The target was the lipocalin-like domain-containing protein from Simonsiella muelleri.

Target sequence: MVKNFTLLTLFSVLLTACGTPSTSSSNTPKNTRLTESHFLGKWLITEGSTPACQEITTFLPNRTWIISSNKSRTAGIWSFNDKTQKLTMQFTSSNLQANCEGDKLDANDFNQIKGIDAVHAVRVTPQGLFVETLDANGKPNNDSYHLQKLP

Starting minibinder: MEASRRRAGSLSEIRAEVDAIFATSPDADEALERAQELVRERVGPRMRRDVLVLVDVLVREWAERRARR

Folding the sequences together gives this model.
Amino acid sequence: MVKNFTLLTLFSVLLTACGTPSTSSSNTPKNTRLTESHFLGKWLITEGSTPACQEITTFLPNRTWIISSNKSRTAGIWSFNDKTQKLTMQFTSSNLQANCEGDKLDANDFNQIKGIDAVHAVRVTPQGLFVETLDANGKPNNDSYHLQKLP
Amino acid sequence: MEASRRRAGSLSEIRAEVDAIFATSPDADEALERAQELVRERVGPRMRRDVLVLVDVLVREWAERRARR
Repeated sequence: MVKNFTLLTLFSVLLTACGTPSTSSSNTPKNTRLTESHFLGKWLITEGSTPACQEITTFLPNRTWIISSNKSRTAGIWSFNDKTQKLTMQFTSSNLQANCEGDKLDANDFNQIKGIDAVHAVRVTPQGLFVETLDANGKPNNDSYHLQKLP
Repeated sequence: MEASRRRAGSLSEIRAEVDAIFATSPDADEALERAQELVRERVGPRMRRDVLVLVDVLVREWAERRARR
């Protein structure tokens, strides 16, 4: 029986560094890897939401996604890629009703975005998730928002 | 009715201003960045997501037309 097994644990961490960077990763040591199940449920989009006007996005297990604000309902499909850590949301339908600001899409504008994949980078925050929509070059498109989980 | 009159709600007006950006931009990357910044400044957070997807489509179509010339 050796009393120095604690030192062996230190050396085991070094052995895992060849493929499993758990202690001194050179990438993003505090990143939490997301899975598809992390998205399920209802989320408040905090930017622009007030008690009188909440913008809610809902991710359902059947890959359906819904965003609502006042009378406006827009729906689509979603997926999450574990390897790239990217969230994809695609618009499929809208009731074209006004949101809390009185704005609505016209049918022609919605038809141009219908079926287009909107790709997002996502990371975990203390309050929920931070989402950045990416452009065709994979860069943030100046649309980022926080999701706060709802009960 | 008057709540969105600060101009920030008209998608037709945004498309006209995006076209002006296209006319003055040297390439698609700059046109995209300028148009995205315009939308962020003029469109409220609730509509912005849809409008930014529309802008991405419009820049792509513009770049294709430009490449054919």

Structures and binding changes alike were computed predictions, and none was measured in the lab.

With P45A and D56E adopted, the target was predicted to be held far more weakly than by the starting design. The binder's loop residue Pro45 had grazed the target's Glu101, and Asp56, on its third helix, had lightly touched the target's Asp135 and Ala136. The variant could not be placed with confidence, so neither mutation could be singled out, and the starting design remained the incumbent.

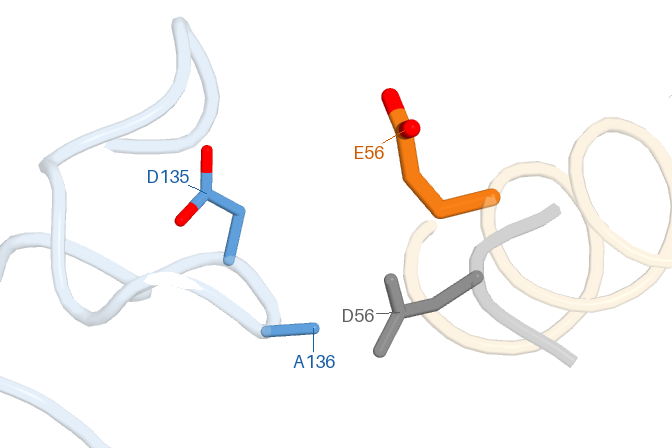
D56E near the target's Asp135 and Ala136, with the old side chain gray, the new one orange and target residues blue. These views use one predicted model apiece and draw its polar contacts as dashes; some don't hold up in repeat predictions, and the text doesn't count them.

Edited by D29E and R49L, the binder was expected to bind less strongly. Asp29, on its second helix, had hydrogen-bonded to the target's Asn137, while Arg49, on the third, had formed a salt bridge with the target's Glu55 and rested against Tyr145. Leucine cannot make that bridge, a possible cost, but no reliable pose emerged to check this.

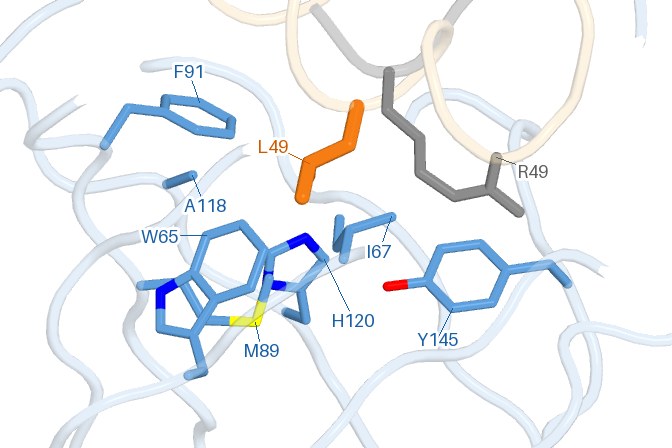
R49L among target residues including Phe91, His120 and Tyr145.

The E37Y variant was predicted to bind about as well as the incumbent. Neither glutamate nor tyrosine at this second-helix position kept a steady contact with the target, which probably explained the indifference. The mutation was not kept.

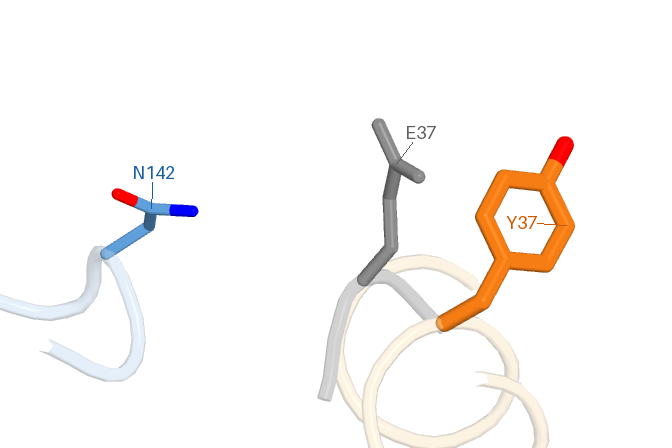
E37Y with the target's Asn142.

Modelled binding after R49L and L52F was worse than the incumbent's. The pair again removed the binder's salt bridge to the target's Glu55, and it enlarged third-helix Leu52, which had lain against the target's Asp143. The variant's position on the target was too uncertain to reveal new contacts.

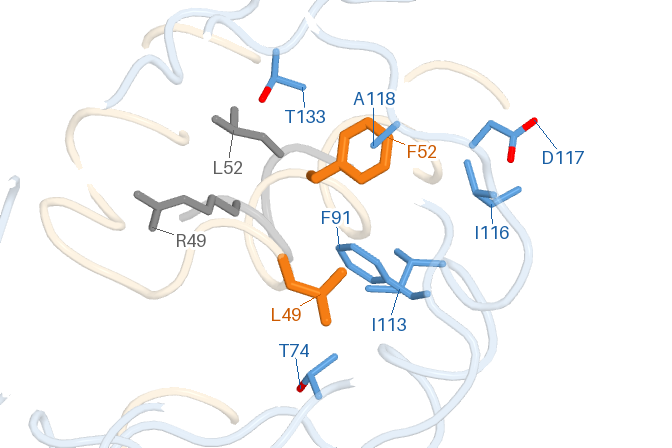
R49L and L52F laid onto the earlier design's pose, near the target's Phe91, Ile113 and Thr133.

As a result of L32Y and G44K, predicted affinity was lost. Leu32, on the binder's second helix, had leaned on the target's Asp135, whereas its loop residue Gly44 had no lasting contact. Added bulk or a less flexible loop might have been responsible, but the variant gave no dependable pose.

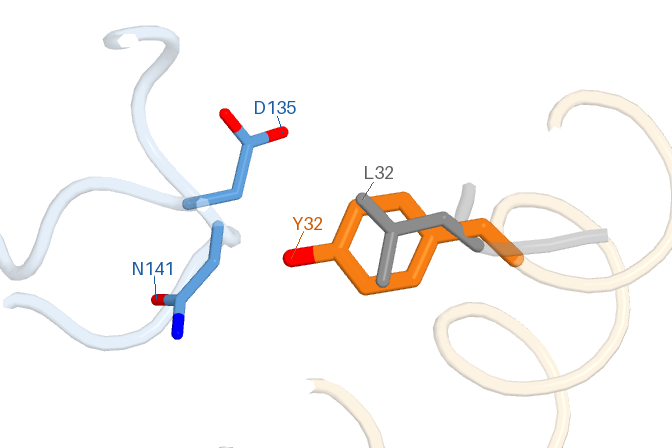
L32Y beside the target's Asp135 and Asn141.

For L32R and D56K, computed binding was much lower. Both mutations put positive charge at binder positions that had touched the target's Asp135, which looked complementary on paper. The complex could not be modelled reliably, however, and nearby opposite charge was evidently no guarantee of a fit.

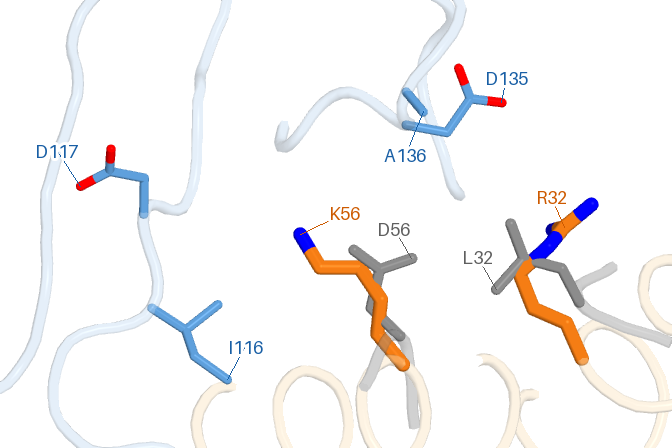
D56K and L32R with the target's Ile116, Asp117, Asp135 and Ala136.

Once G9R and D50E were adopted, the target was predicted to be held more tightly. In the binder's opening loop, Gly9 had only brushed the target's Asp103, while Arg9 lightly touched Gly102 through Lys104. On the third helix, Glu50 kept aspartate's contacts with the target's Phe91 and Leu105 and also reached Ile113. Positive charge near an acidic loop and a longer reach across nonpolar residues could each have helped. This variant became the incumbent.

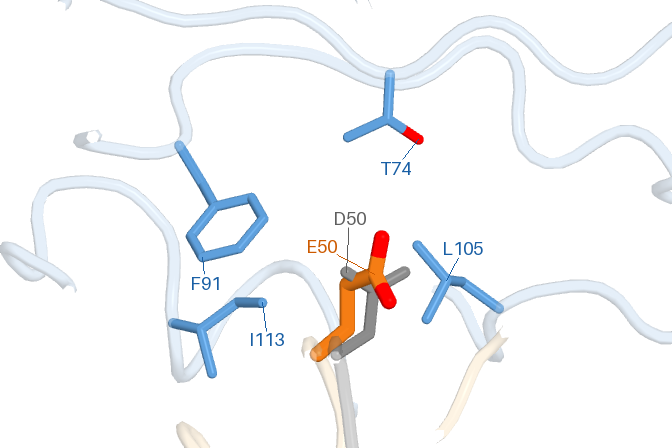
D50E among the target's Thr74, Phe91, Leu105 and Ile113.

When the binder was edited by R9N and S10H, it was expected to bind less strongly. Its Asn9 settled against the target's Asp103 and its His10 against Asp106, where the old loop residues had made only glancing contacts. Yet the binder's Arg7 lost its salt bridge with the target's Glu101. Closer packing apparently did not make up for weaker charge pairing.

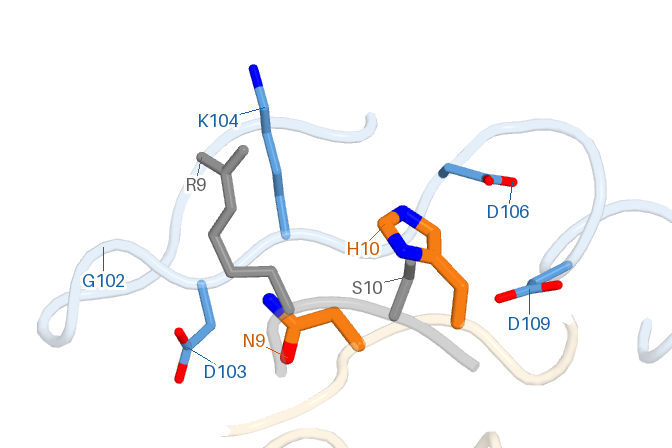
R9N and S10H near the target's Asp103, Lys104, Asp106 and Asp109.

The R40L and L52F variant was predicted to bind less tightly than the incumbent. On the binder's second helix, Leu40 met the target's Asn142 as arginine had, and on the third, Phe52 added the target's Asn141 to the existing Asp143 contact. However, the binder's Val53 left the target's Phe91, and its Asp56 left Ala136. The ring may have displaced the third helix, though L52F was never tested alone.

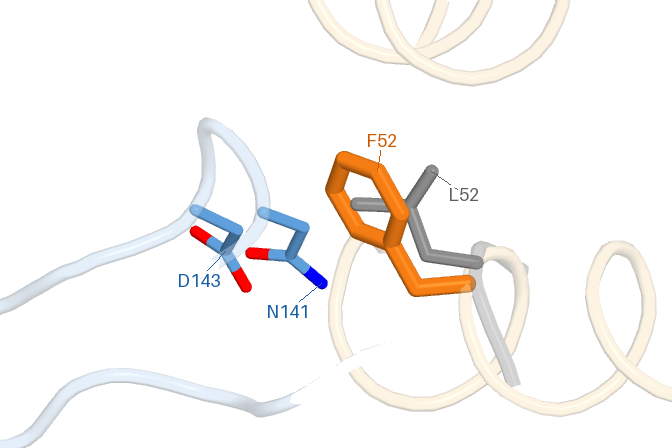
L52F beside the target's Asn141 and Asp143.

Computed binding after L11S was better than the incumbent's. Leu11, on the binder's first helix, had hydrogen-bonded to the target's Asp109 through its backbone. Ser11 hydrogen-bonded to Asp109 and the backbone of Asp106, touched Leu105, and paired its own backbone with that of Lys104. The binder's Arg9 also gained a backbone bond to the target's Lys104 and a salt bridge with Asp103, and its Arg15 bonded to Gln112, although its Met47 slipped off Leu105. A small polar side chain seemed to let the two backbones meet. L11S was carried forward.

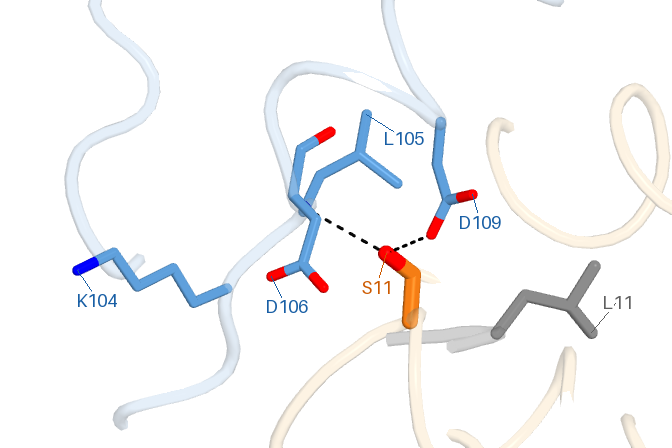
L11S with the target's Lys104, Leu105, Asp106 and Asp109.

As a result of S10N and R49L, predicted affinity was gained, and both joined the incumbent. The binder's Asn10 skimmed the target's Lys104 and Asp106 just as serine had. Its Arg49 had by now been lying against the target's Phe91 with no salt bridge, and leucine kept that nonpolar contact. The binder's Arg46 gained a bridge to the target's Glu55 and its Asp56 bonded to the backbone of Ala136, while its Asp29 let go of Asn137. R49L had earlier appeared in weaker variants, so its value may have depended on the accompanying mutations, or on Arg49 having already left Glu55.

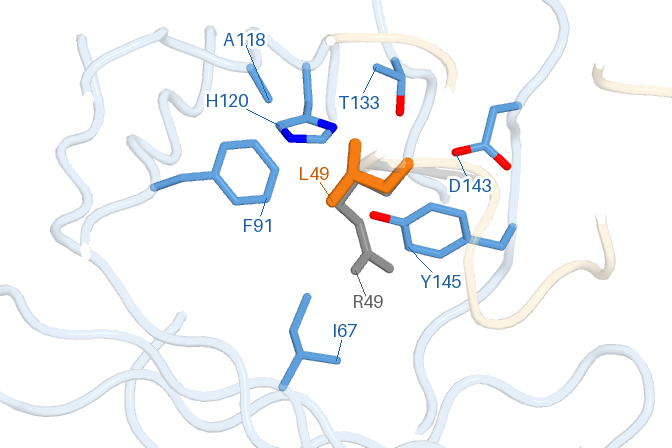
R49L among target residues including Ile67, Phe91, His120 and Thr133.

For M47I and E50I, modelled binding was lower. In the loop before the binder's third helix, Met47 had spanned the target's Asp103, Lys104 and Leu105, but isoleucine missed Lys104. Ile50 touched the same residues as glutamate, while the binder's Leu49 shifted from the target's Phe91 to Thr133. Branching close to the backbone may have fitted poorly at either site.

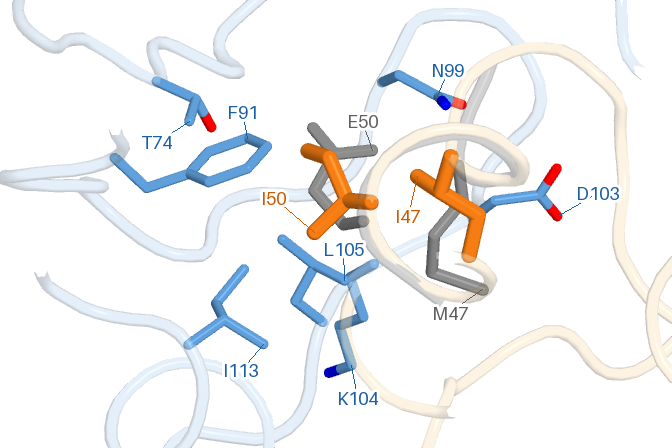
E50I and M47I near the target's Phe91, Asp103, Lys104, Leu105 and Ile113.

With R15Y and D56I adopted, the predicted hold on the target was far weaker. On the binder's first helix, Arg15 had formed a salt bridge with the target's Asp109, whereas tyrosine only grazed Asp109 and Gln112. Ile56 gave up aspartate's contacts with the target's Asp135 and Ala136, including the hydrogen bond. The binder's Leu32 and Gln36 also lost their contacts with Asp135. Removing polar anchors at separate sites plausibly accounted for the drop.

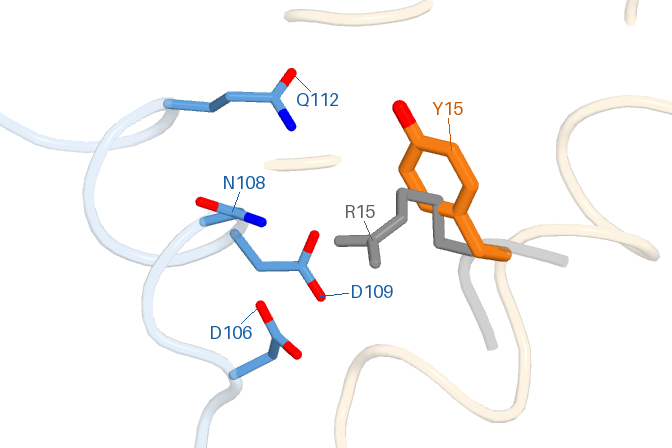
R15Y near the target's Asp106, Asn108, Asp109 and Gln112.

Edited by P45K and L54V, the binder was expected to bind much less strongly. Its Lys45 lay on the target's Glu47, whereas proline had lain on Glu101. Third-helix Leu54 had covered the target's Asp109, Gln112 and Ile113, but the shorter valine reached only Ile113. The binder's Leu32 and Gln36 again lost hold of the target's Asp135, suggesting a disturbance beyond the mutated sites.

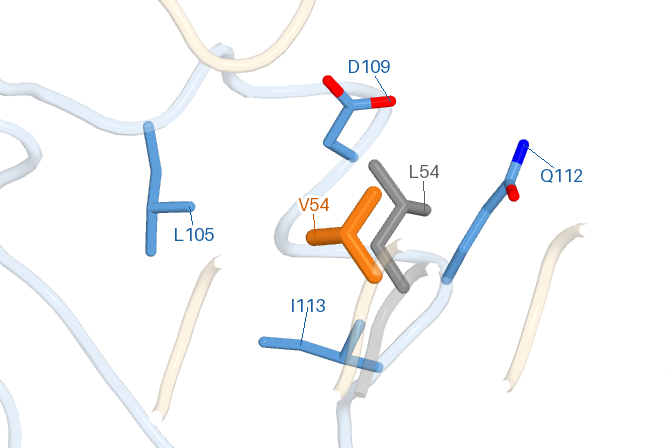
L54V with the target's Leu105, Asp109, Gln112 and Ile113.

The S12N and Q36I variant was predicted to bind far less tightly than the incumbent. Ser12, on the binder's first helix, had sat against the target's Asp106 with its backbone bonded to Asp109. Gln36, on the second, had hydrogen-bonded to the target's Asp135 and touched Asn141. Isoleucine cannot supply that side-chain bond, and asparagine might have crowded position 12, but no trustworthy pose was available to tell.

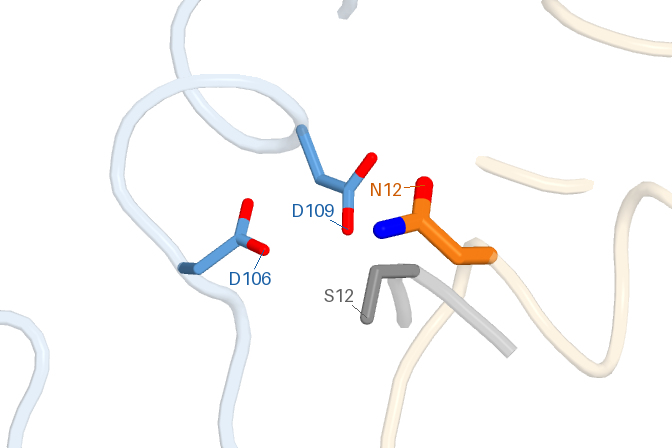
S12N beside the target's Asp106 and Asp109.

Computed binding after L49Y and E50M was on par with the incumbent's. The binder's Tyr49 extended beyond the target's Phe91 to Ile67, Thr133 and His120, hydrogen-bonding to the last. Its Met50 kept glutamate's contacts and added the target's Thr74. Meanwhile, the binder's Ser11 stopped packing against the target's Asp109, and its Val53 left Ile116. The site seemed to have room for larger side chains, with losses elsewhere perhaps offsetting the gains. Neither mutation was kept.

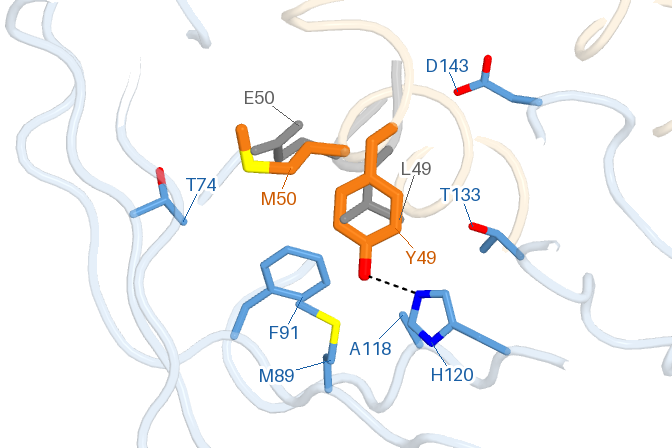
L49Y and E50M among target residues including Thr74, Phe91, His120 and Thr133.

As a result of M47P and V53I, a great deal of predicted affinity was lost. The binder's Pro47 abandoned the target's Asp103 to Leu105 stretch for Tyr145. On the third helix, Ile53 kept the target's Phe91 and Ile113 but traded Ile116 for Ala118. The binder's Glu50 came close to the target's like-charged Glu55, and its Leu32 and Gln36 lost their contacts with Asp135. Proline may have reshaped the loop and shifted the binder, although the extra bulk at position 53 could also have contributed.

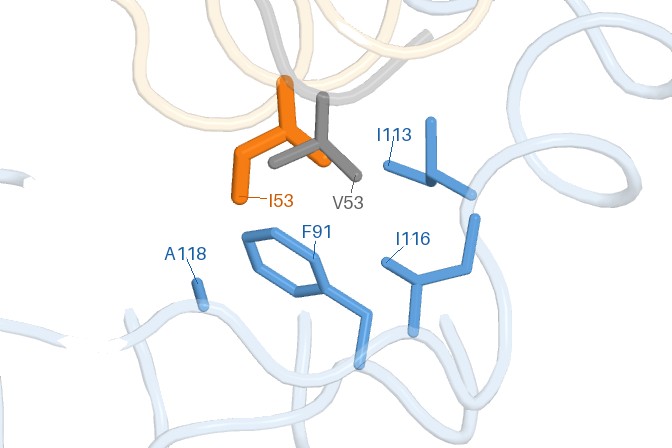
V53I among the target's Phe91, Ile113, Ile116 and Ala118.

For P45R, predicted binding was steady. Where proline had rested on the target's Glu101, the binder's Arg45 lay against Glu47, hydrogen-bonded to the backbone of Ser144 and bonded to Glu101 through its own backbone. The new contacts did not explain the unchanged outcome, and the mutation was not kept. Proline thus appeared dispensable, which cast more suspicion on D56E and L54V in the earlier pairs without isolating either.

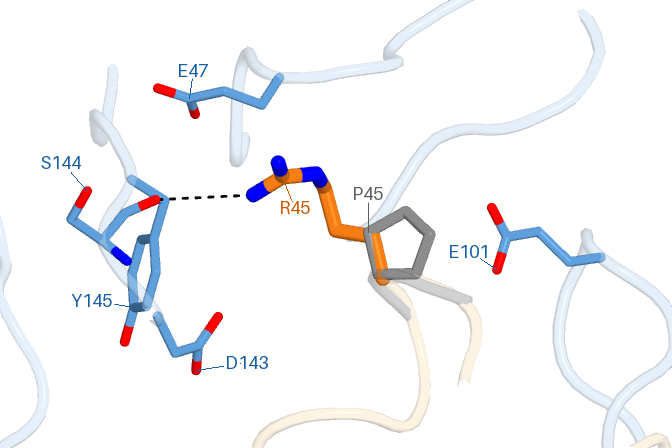
P45R near the target's Glu47, Glu101 and Ser144.

The best design overall carried G9R, S10N, L11S, R49L and D50E. It had a confidently modelled interface and was predicted to bind far better than the starting design.

Final sequence: MEASRRRARNSSEIRAEVDAIFATSPDADEALERAQELVRERVGPRMRLEVLVLVDVLVREWAERRARR

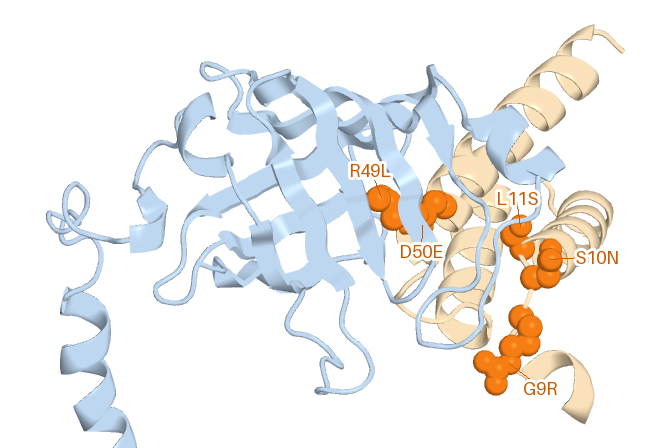
The whole final complex, with the target pale blue, the binder pale orange and side chains that differ from the start as orange spheres.

The predictions favored a binder that met the target's acidic stretch from Glu101 to Asp109 with positive charge and backbone hydrogen bonds. The binder's Arg7, Arg9 and Arg15 supplied salt bridges, and small polar residues at 11 and 12 lay close to the target, with L11S the only gain traced to a single mutation. In the loop before the third helix, the binder's Arg46 paired with the target's Glu55, and its long, unbranched Met47 covered Asp103 to Leu105.

The target's nonpolar patch of Phe91, Leu105, Ile113 and Ile116 was best served by the binder's Leu49, Glu50, Val53, Leu54 and Val57. Reach seemed to matter more than charge at position 50, and tyrosine at 49 with methionine at 50 was tolerated. Around the target's Asp135 to Asp143, the predictions favored keeping the binder's hydrogen-bonding Gln36 and Asp56, along with Leu32, Arg40 and Leu52. Binder positions 37 and 45 appeared to have some freedom.

The changes to avoid, all inferred from paired mutations, were replacing the binder's Asp56 or Met47, removing charge at 9 or 15, shortening Leu54, putting a nonpolar residue at 36, and adding bulk at 12, 32, 52 or 53.